# Tuning a nanobody against the ribonuclease P protein of Oenococcus oeni

The target, the ribonuclease P protein component from Oenococcus oeni: MGTKKPFRIKKTSDFQRVFAKHKSFANRYFVVYSDTQPKEVDVSHWRIGLSVSKKIGKAHERVWVKRRISESFNNISLFIPNNLDIVIVARPLVKGQKQKIIQDQLMHVLDLAGILNGKEKN

The starting binder, a 124-residue nanobody: QVQLVETGGGLVQPGGSLRLSCAASGFTVDYGFSGWARQVPGKGLEWVSYILYDGYTRYQSSVKGRFTISRDNAKSTVYLQMNSLKPEDTAVYYCARLGEDSSSSSGGSGRLYWGQGTQVTVSS

Computed backbone of the complex, before any changes:
Amino acid sequence: MGTKKPFRIKKTSDFQRVFAKHKSFANRYFVVYSDTQPKEVDVSHWRIGLSVSKKIGKAHERVWVKRRISESFNNISLFIPNNLDIVIVARPLVKGQKQKIIQDQLMHVLDLAGILNGKEKN
Amino acid sequence: QVQLVETGGGLVQPGGSLRLSCAASGFTVDYGFSGWARQVPGKGLEWVSYILYDGYTRYQSSVKGRFTISRDNAKSTVYLQMNSLKPEDTAVYYCARLGEDSSSSSGGSGRLYWGQGTQVTVSS
């Protein structure tokens, strides 16, 4: 199942705000942007926005990709800071990929972004 | 039936060492993500270390240099070697492994499985 509506970034202005931080982290599968939630966002946890462009594929393929990203994110969502808005941009390599690869690469890019607890050392 | 079993916990003095093991049964192991999390008393669950499908490893900053994650794919087992243990390492340690049991029909490796945990207590 996908992410519940209170956990979703819906407004175009919220996406634009997160993109405008101009600080992204990328690997071959994903680009991740994040921003601290402004005060008027009165929720006690993180929100996620998924960006899956038409370059990825047809509508049903994009829905499939969004579901796989959501499932992967939910596996590790307990470790995500509650005050963040996070936008995940899927790159074309995600289409048709096994869940284990999607999970690995999502965790990797979030770690690069400093969003997970602790930091890679060495 | 899918099951992850952690072993190797116990009581140890500060500066001591323990080796945690996490063995999988009930599904075909797909050599994807494996990791360790811990529940510290009075706090939430936090990641300690993980190893990705391609072998990339990560450690929480408080354990880096003291803990080492490894896996033995032939035994379907992941390990956490914990050296130079401190009282703040006291927690219930859970392993997590990405896998797909034989009953899954949705394709892909699907689910993150968790063990029931093993207690580690570091106290003099």
């Amino acid at each position: 199942m996908g992410t519940k509506k209170p956990f979703r970034i819906k407004k175009t202005s919220d996406f634009q705000r997160v993109f405008a931080k101009h600080k992204s982290f990328a690997n071959r599968y994903f680009v991740v942007y994040s921003d601290t939630q402004p005060k008027e966002v009165d929720v006690s946890h993180w929100r996620i926005g998924l960006s899956v462009s038409k370059k990825i594929g047809k509508a049903h393929e994009r829905v499939w990709v969004k579901r796989r990203i959501s499932e992967s994110f939910n596996n590790i969502s307990l470790f995500i800071p509650n005050n963040l808005d996070i936008v995940i941009v899927a790159r074309p390599l995600v289409k048709g990929q096994k869940q284990k690869i999607i999970q690995d690469q999502l965790m990797h890019v979030l770690d690069l972004a400093g969003i997970l607890n602790g930091k890679e050392k060495n | 039936q899918v099951q992850l079993v952690e072993t190797g916990g116990g009581l140890v003095q500060p500066g001591g060492s323990l080796r945690l093991s996490c063995a999988a049964s009930g599904f075909t192991v797909d050599y994807g993500f494996s990791g360790w999390a811990r529940q510290v008393p009075g706090k939430g669950l936090e990641w300690v270390s993980y190893i990705l499908y391609d072998g990339y490893t990560r450690y929480q900053s408080s354990v880096k240099g003291r803990f080492t994650i490894s896996r033995d794919n032939a035994k379907s087992t992941v390990y956490l070697q914990m050296n130079s243990l401190k009282p703040e390492d006291t927690a219930v340690y859970y392993c997590a492994r990405l896998g797909e049991d034989s009953s899954s029909s949705s394709g892909g490796s699907g689910r993150l499985y968790w063990g029931q945990g093993t207690q580690v207590t570091v106290s003099s």

The site lay mainly on target helices. The nanobody's framework gathered around target Phe79, while its Phe33, Trp47 and Tyr50 met target Met107. Its CDR2 loop reached the target's acidic Asp104 and Asp111, and CDR3 touched target Arg68, Asn75, Lys100 and Gln103.

All structures and outcomes here were computed, and none was measured experimentally. Residues are numbered sequentially along each chain, not by an antibody scheme.

## Round 1: S106Y

Binder Ser106, in CDR3, made a backbone hydrogen bond with target Arg68. Predicted affinity after S106Y stood above that of the starting design, and the variant became the current lead. The tyrosine lost that bond and only grazed target Arg67, so the contacts did not explain the gain.

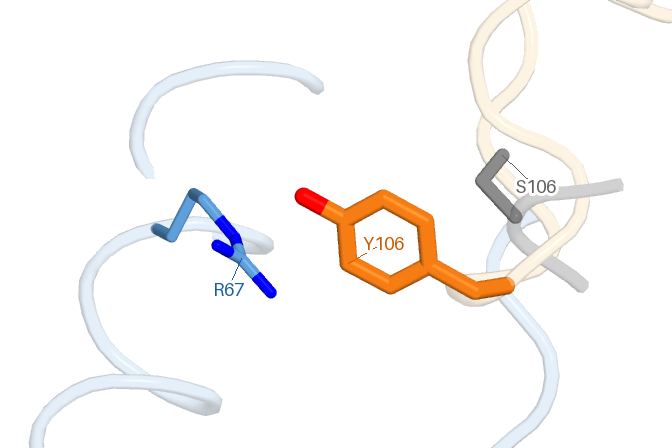
S106Y beside target Arg67, with the old side chain in gray, the new one in orange and the target in blue. Here and below, any dashes link polar atoms that lie close in one sampled model; the text goes by what most predictions agree on, which may be fewer bonds.

## Round 2: R111S

Binder Arg111, also in CDR3, made only glancing contact with target Asn75. The R111S variant's predicted affinity sank below that of the current lead. Serine brushed Asn75 too, but binder Ala37 lost its packing against target Phe79, suggesting that the arginine supported the interface indirectly.

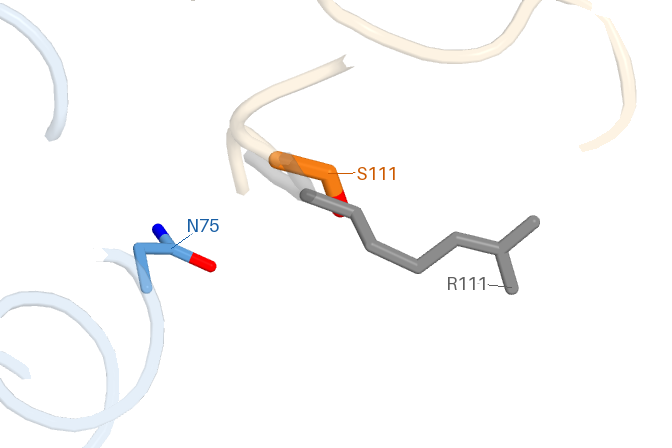
R111S beside target Asn75.

## Round 3: G107Y and R111G

In CDR3, Gly107 lightly touched target Trp64 and Arg68, and Arg111 skimmed target Asn75. Together, G107Y and R111G were predicted to render the binder far less potent at binding the target. No reliable pose emerged. Removing one glycine and adding another may have changed the loop's preferred shape, but neither substitution could be blamed alone.

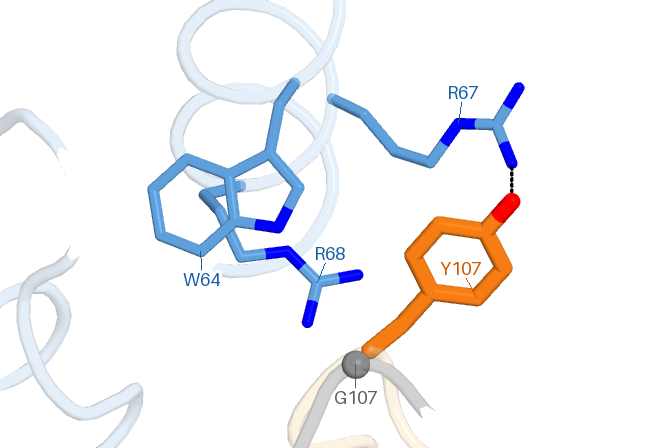
G107Y with target Trp64, Arg67 and Arg68.

## Round 4: L112T

Binder Leu112, in CDR3, rested against target Asn75 and shared a backbone hydrogen bond with it. Computed affinity after L112T stood far below that of the current lead. The variant could not be placed with confidence. Threonine is shorter, more polar and branched nearer the backbone, and perhaps could not reproduce leucine's fit.

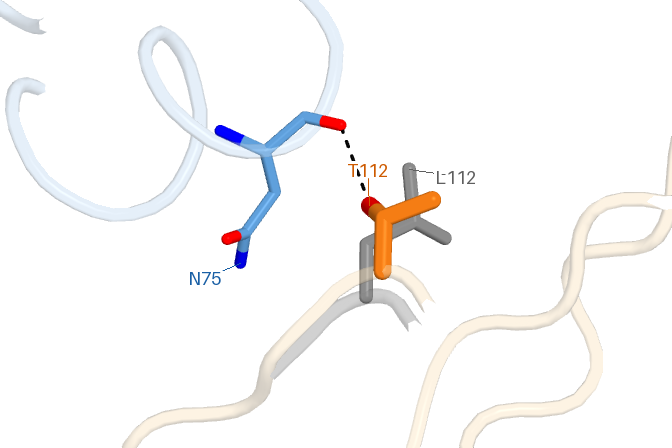
L112T beside target Asn75.

## Round 5: L52R

Binder Leu52, in CDR2, lay against target Asp104 and Met107. The L52R variant's modelled affinity sank far below that of the current lead.

The arginine formed a salt bridge with target Asp111, but the pose shifted. Binder Tyr31 gained packing with target Lys100, and binder Phe33 with target Ile76 and Phe79. Meanwhile, binder Ala37, Tyr50 and Tyr53 lost their packing with target Phe79, Met107 and Lys100, respectively. The new charge pair apparently could not repay the disturbance.

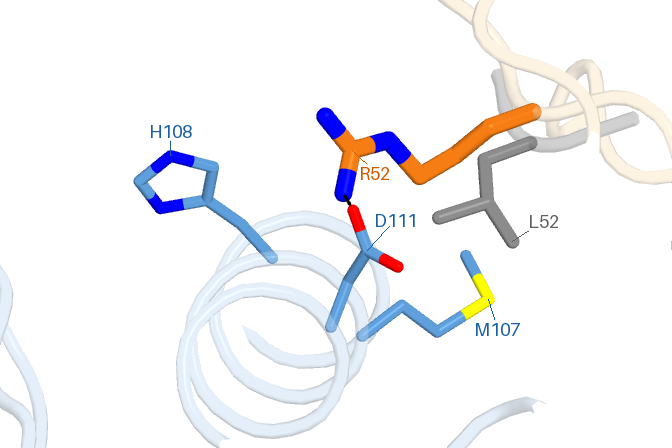
L52R with target Met107, His108 and Asp111, the old binder laid onto the new pose.

## Round 6: Y31E and L98F

Binder Tyr31, in CDR1, grazed target Lys100, while Leu98, in CDR3, pressed against target Lys100 and Gln103. Y31E and L98F were predicted to render the binder more potent at binding the target, and both were carried forward.

Glu31 made no lasting contact, whereas Phe98 kept leucine's partners and added target Gln99. Binder Tyr50 gained a hydrogen bond to target Asp111, and a close approach of like charges, binder Asp54 and target Asp104, disappeared. A broad ring plausibly suited the long glutamine and lysine side chains, though this round could not apportion credit.

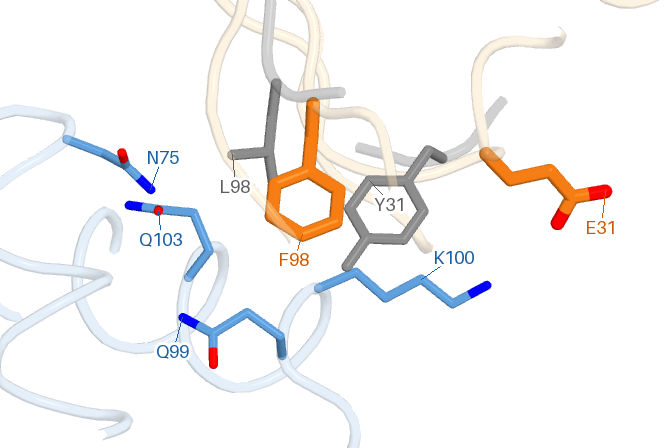
L98F and Y31E with target Asn75, Gln99, Lys100 and Gln103.

## Round 7: S105N

Binder Ser105, in CDR3, had no stable contact with the target. Predicted affinity after S105N stood about level with that of the current lead, which was retained. Asparagine found no partner either, as might be expected of a mild polar exchange away from the interface.

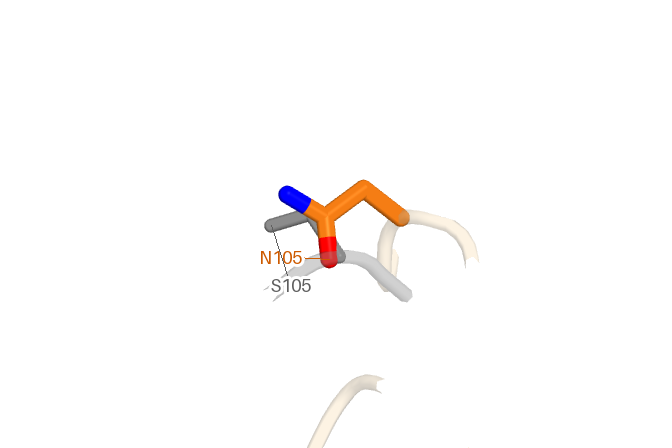
S105N, the old binder laid onto the new pose, with no target residue near enough to draw.

## Round 8: D54R and F98N

Binder Asp54, in CDR2, just reached target Asp104, and binder Phe98 covered target Gln99, Lys100 and Gln103. With D54R and F98N, computed affinity sank far below that of the current lead. There was no dependable pose to inspect. Losing the ring was a plausible cause, but the bulky arginine could also have contributed.

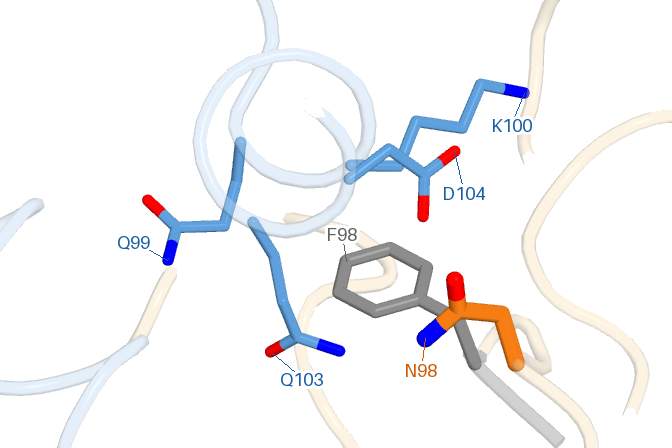
F98N with target Gln99, Lys100, Gln103 and Asp104.

## Round 9: G107Y and G108N

Binder Gly107 and Gly108 each skimmed target Arg68. G107Y and G108N were predicted to leave binding about as potent as before, and neither was kept. Tyr107 had no steady partner, and Asn108 still only brushed the target arginine. Tolerance of G107Y here hinted that R111G had been the damaging substitution in round 3, although the backgrounds differed.

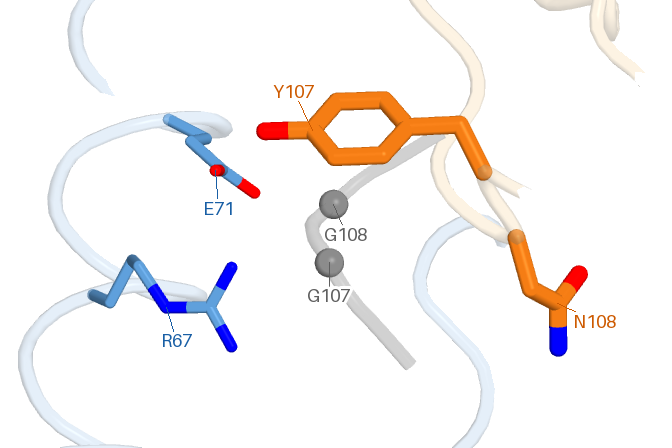
G108N and G107Y with target Arg67 and Glu71, the old binder laid onto the new pose.

## Round 10: F98L

Binder Phe98 lay across target Gln99, Lys100 and Gln103, and F98L restored the original leucine while keeping binder Glu31. Modelled affinity after this substitution stood far below that of the current lead. Leucine held on to Lys100 and Gln103 but lost Gln99. This isolated the value of phenylalanine in the lead, which probably came from its wider reach along the helix.

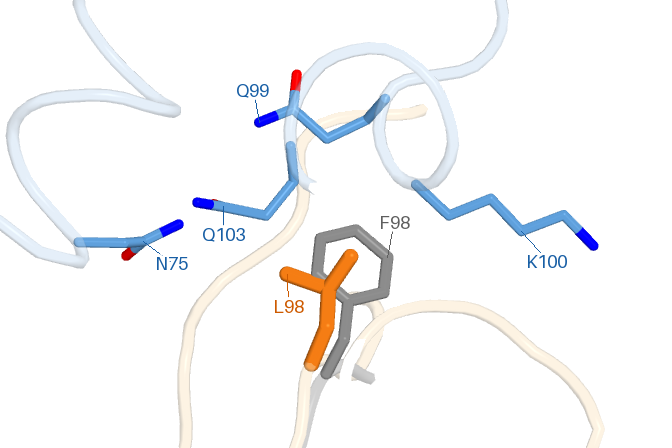
F98L with target Asn75, Gln99, Lys100 and Gln103.

## Round 11: R58K and G110N

Binder Arg58, in CDR2, formed a salt bridge with target Asp111, while Gly110, in CDR3, lightly touched target Asn75 and Gln99. With R58K and G110N, predicted affinity fell below that of the current lead. Lysine preserved the bridge and asparagine settled against Gln99, so the contacts offered no clear reason for the decline, and either substitution could have caused it.

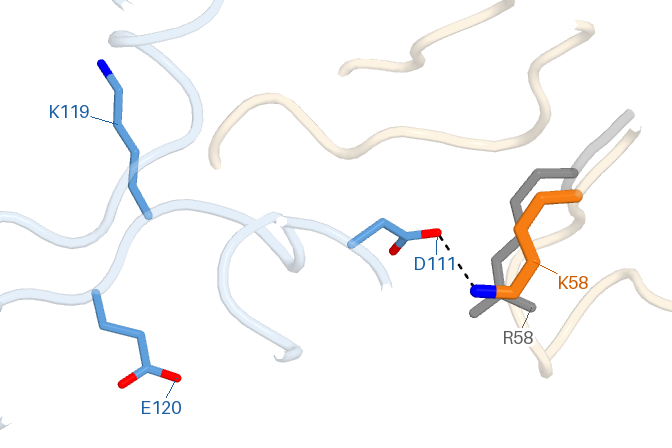
R58K with target Asp111, Lys119 and Glu120.

## Round 12: G108A

Binder Gly108 made marginal contact with target Arg68. G108A was predicted to render the binder neither more nor less potent at binding, and the lead kept its glycine. Alanine had no persistent contact, suggesting that the brush with Arg68 was worth little.

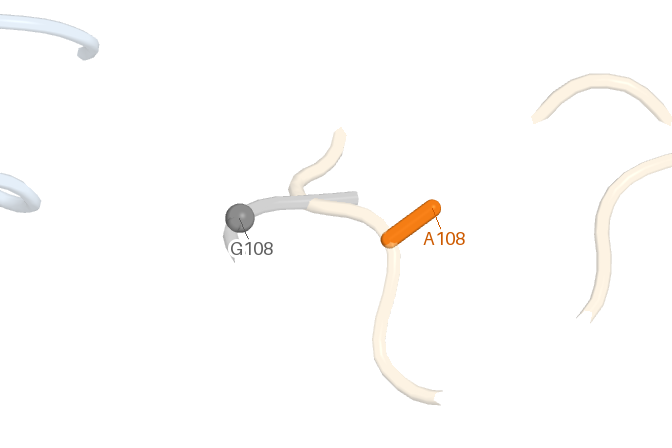
G108A, the old binder laid onto the new pose, with no target residue near enough to draw.

## Round 13: Y106P

In the current lead, binder Tyr106 had no steady contact with the target. Computed affinity after Y106P stood roughly level with the lead's, and tyrosine stayed. Proline made no stable contact either. That such different residues performed alike suggested that the aromatic ring was not needed here.

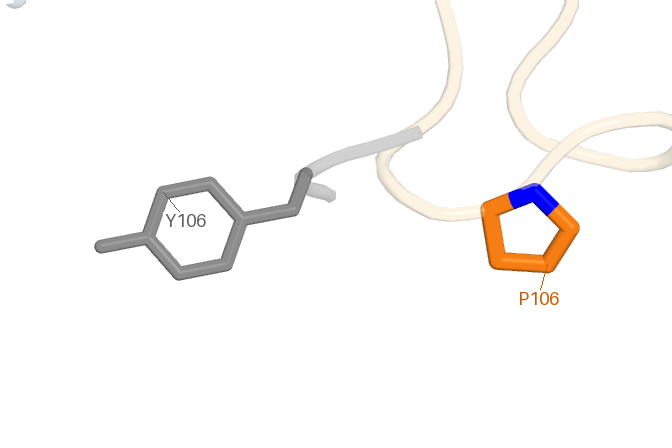
Y106P, the old binder laid onto the new pose, with no target residue near enough to draw.

## Round 14: F33L

Binder Phe33, in CDR1, leaned on target Met107. The F33L variant's predicted affinity rose above that of the current lead, which it replaced. Leucine kept Met107, added packing against target Gln103 and gained a backbone hydrogen bond with target Asp104. A smaller, more flexible hydrophobic side chain may have let the loop sit closer to the helix.

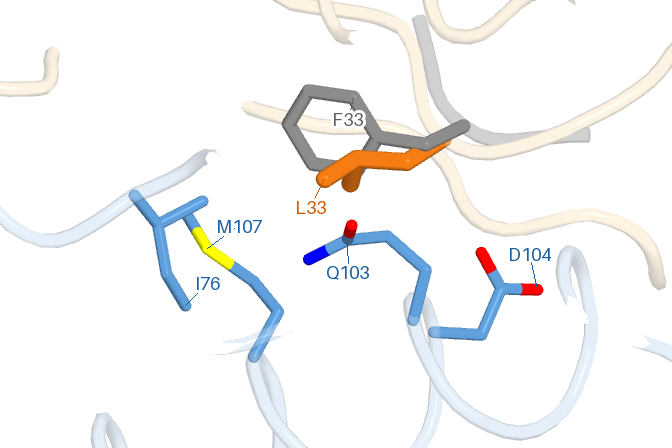
F33L with target Ile76, Gln103, Asp104 and Met107.

## Round 15: F98D

Binder Phe98 still spanned target Gln99, Lys100 and Gln103. F98D was predicted to render the binder far less potent at binding the target. No trustworthy pose was found. Aspartate might in principle have paired with Lys100, but the result, like that for leucine, suggested that this position depended on a broad nonpolar surface.

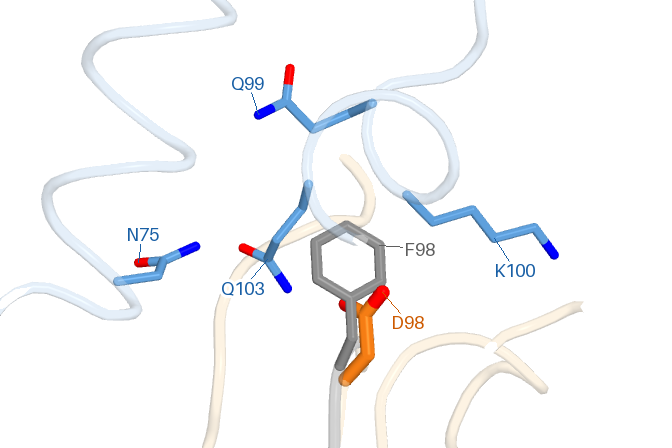
F98D with target Asn75, Gln99, Lys100 and Gln103.

## Round 16: R111Y

Binder Arg111 remained at the fringe of target Asn75. Modelled affinity after R111Y stood far below that of the current lead. Tyrosine touched Asn75 just as faintly, but binder Trp47 lost a backbone hydrogen bond with target Asn117, and binder Tyr53 lost its packing against target Lys100. Neither a small residue nor a large one had replaced arginine, whose charge or shape may have helped to organize CDR3.

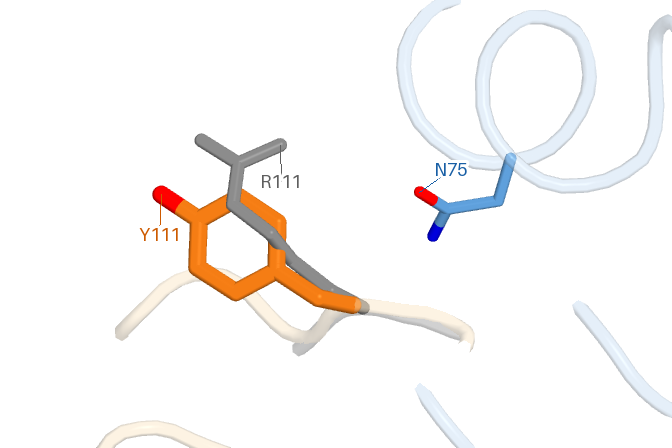
R111Y beside target Asn75.

## Round 17: L33T and G110K

Binder Leu33 contacted target Gln103 and Met107 and made a backbone hydrogen bond with target Asp104. Binder Gly110 by now made one with target Asn75. With L33T and G110K, predicted affinity sank far below that of the current lead.

Thr33 retained only Met107, and Lys110 merely grazed target Asn75 and Gln99. Binder Trp47 traded packing on target Met107 for Asn117, while binder Phe98 and Leu112 lost their hold on target Gln99 and Asn75, respectively. Threonine may have been too small and polar, lysine too bulky, or both.

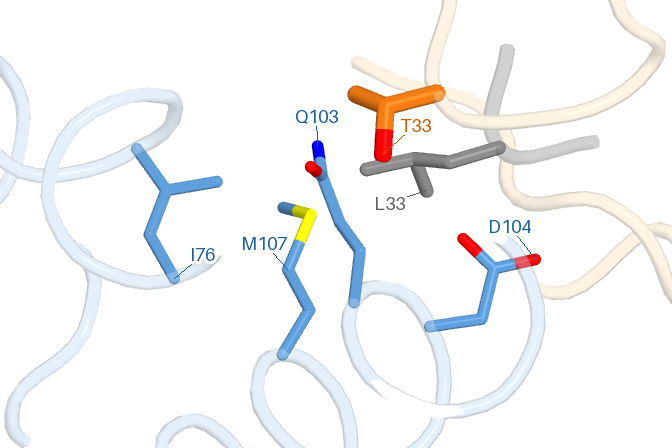
L33T with target Ile76, Gln103, Asp104 and Met107.

## Round 18: L112H

Binder Leu112 sat against target Asn75. L112H was predicted to render the binder far less potent at binding the target, and it was not kept. As with threonine, no convincing pose emerged. Both results suggested a need for leucine's shape and nonpolar character, even beside a polar target residue.

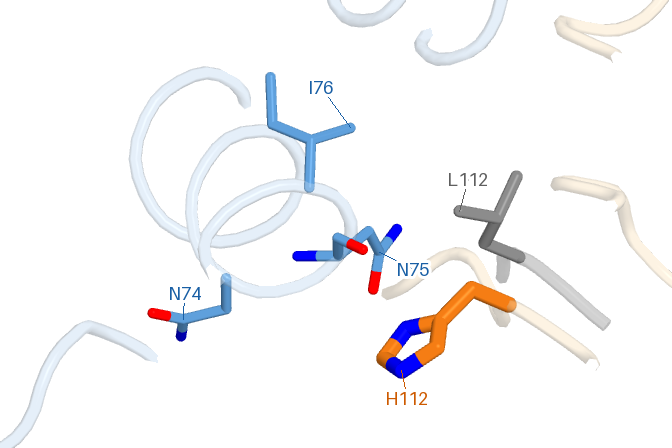
L112H with target Asn74, Asn75 and Ile76.

## The resulting design

The best design overall came from round 14: QVQLVETGGGLVQPGGSLRLSCAASGFTVDEGLSGWARQVPGKGLEWVSYILYDGYTRYQSSVKGRFTISRDNAKSTVYLQMNSLKPEDTAVYYCARFGEDSSSSYGGSGRLYWGQGTQVTVSS

It carried Y31E, F33L, L98F and S106Y. Its predicted affinity stood far above that of the starting nanobody, and its interface was modelled with confidence.

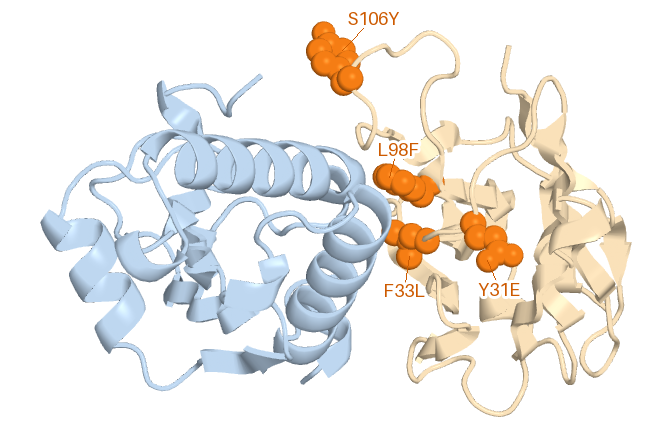
The final complex, with the target in pale blue, the binder in pale orange and the side chains changed from the start as orange spheres.

## What this target wants from a binder

The predictions favored nonpolar cover for two hydrophobic target residues. Binder Ala37, Leu45, Trp47 and Trp114 surrounded target Phe79, while binder Leu33, Trp47 and Tyr50 covered target Met107. Polar contacts flanked this packing: target Asp111 took a salt bridge from binder Arg58 and a hydrogen bond from binder Tyr50, and backbone hydrogen bonds involved target Asn75, Asp104 and Asn117.

The preferred side chain size depended on the binder position. The predictions favored an aromatic ring at 98, spanning target Gln99, Lys100 and Gln103, but leucine over phenylalanine at 33. They also favored keeping leucine at 52 and 112, and arginine at 111 despite its scant direct contact. Binder positions 105 to 108 were comparatively tolerant, although tyrosine outperformed serine at 106.

The changes to avoid, by these predictions, were smaller or polar residues at binder position 98, polar residues at 112, replacement of Arg111, and a new salt bridge that came at the cost of established packing, as arginine's did at 52.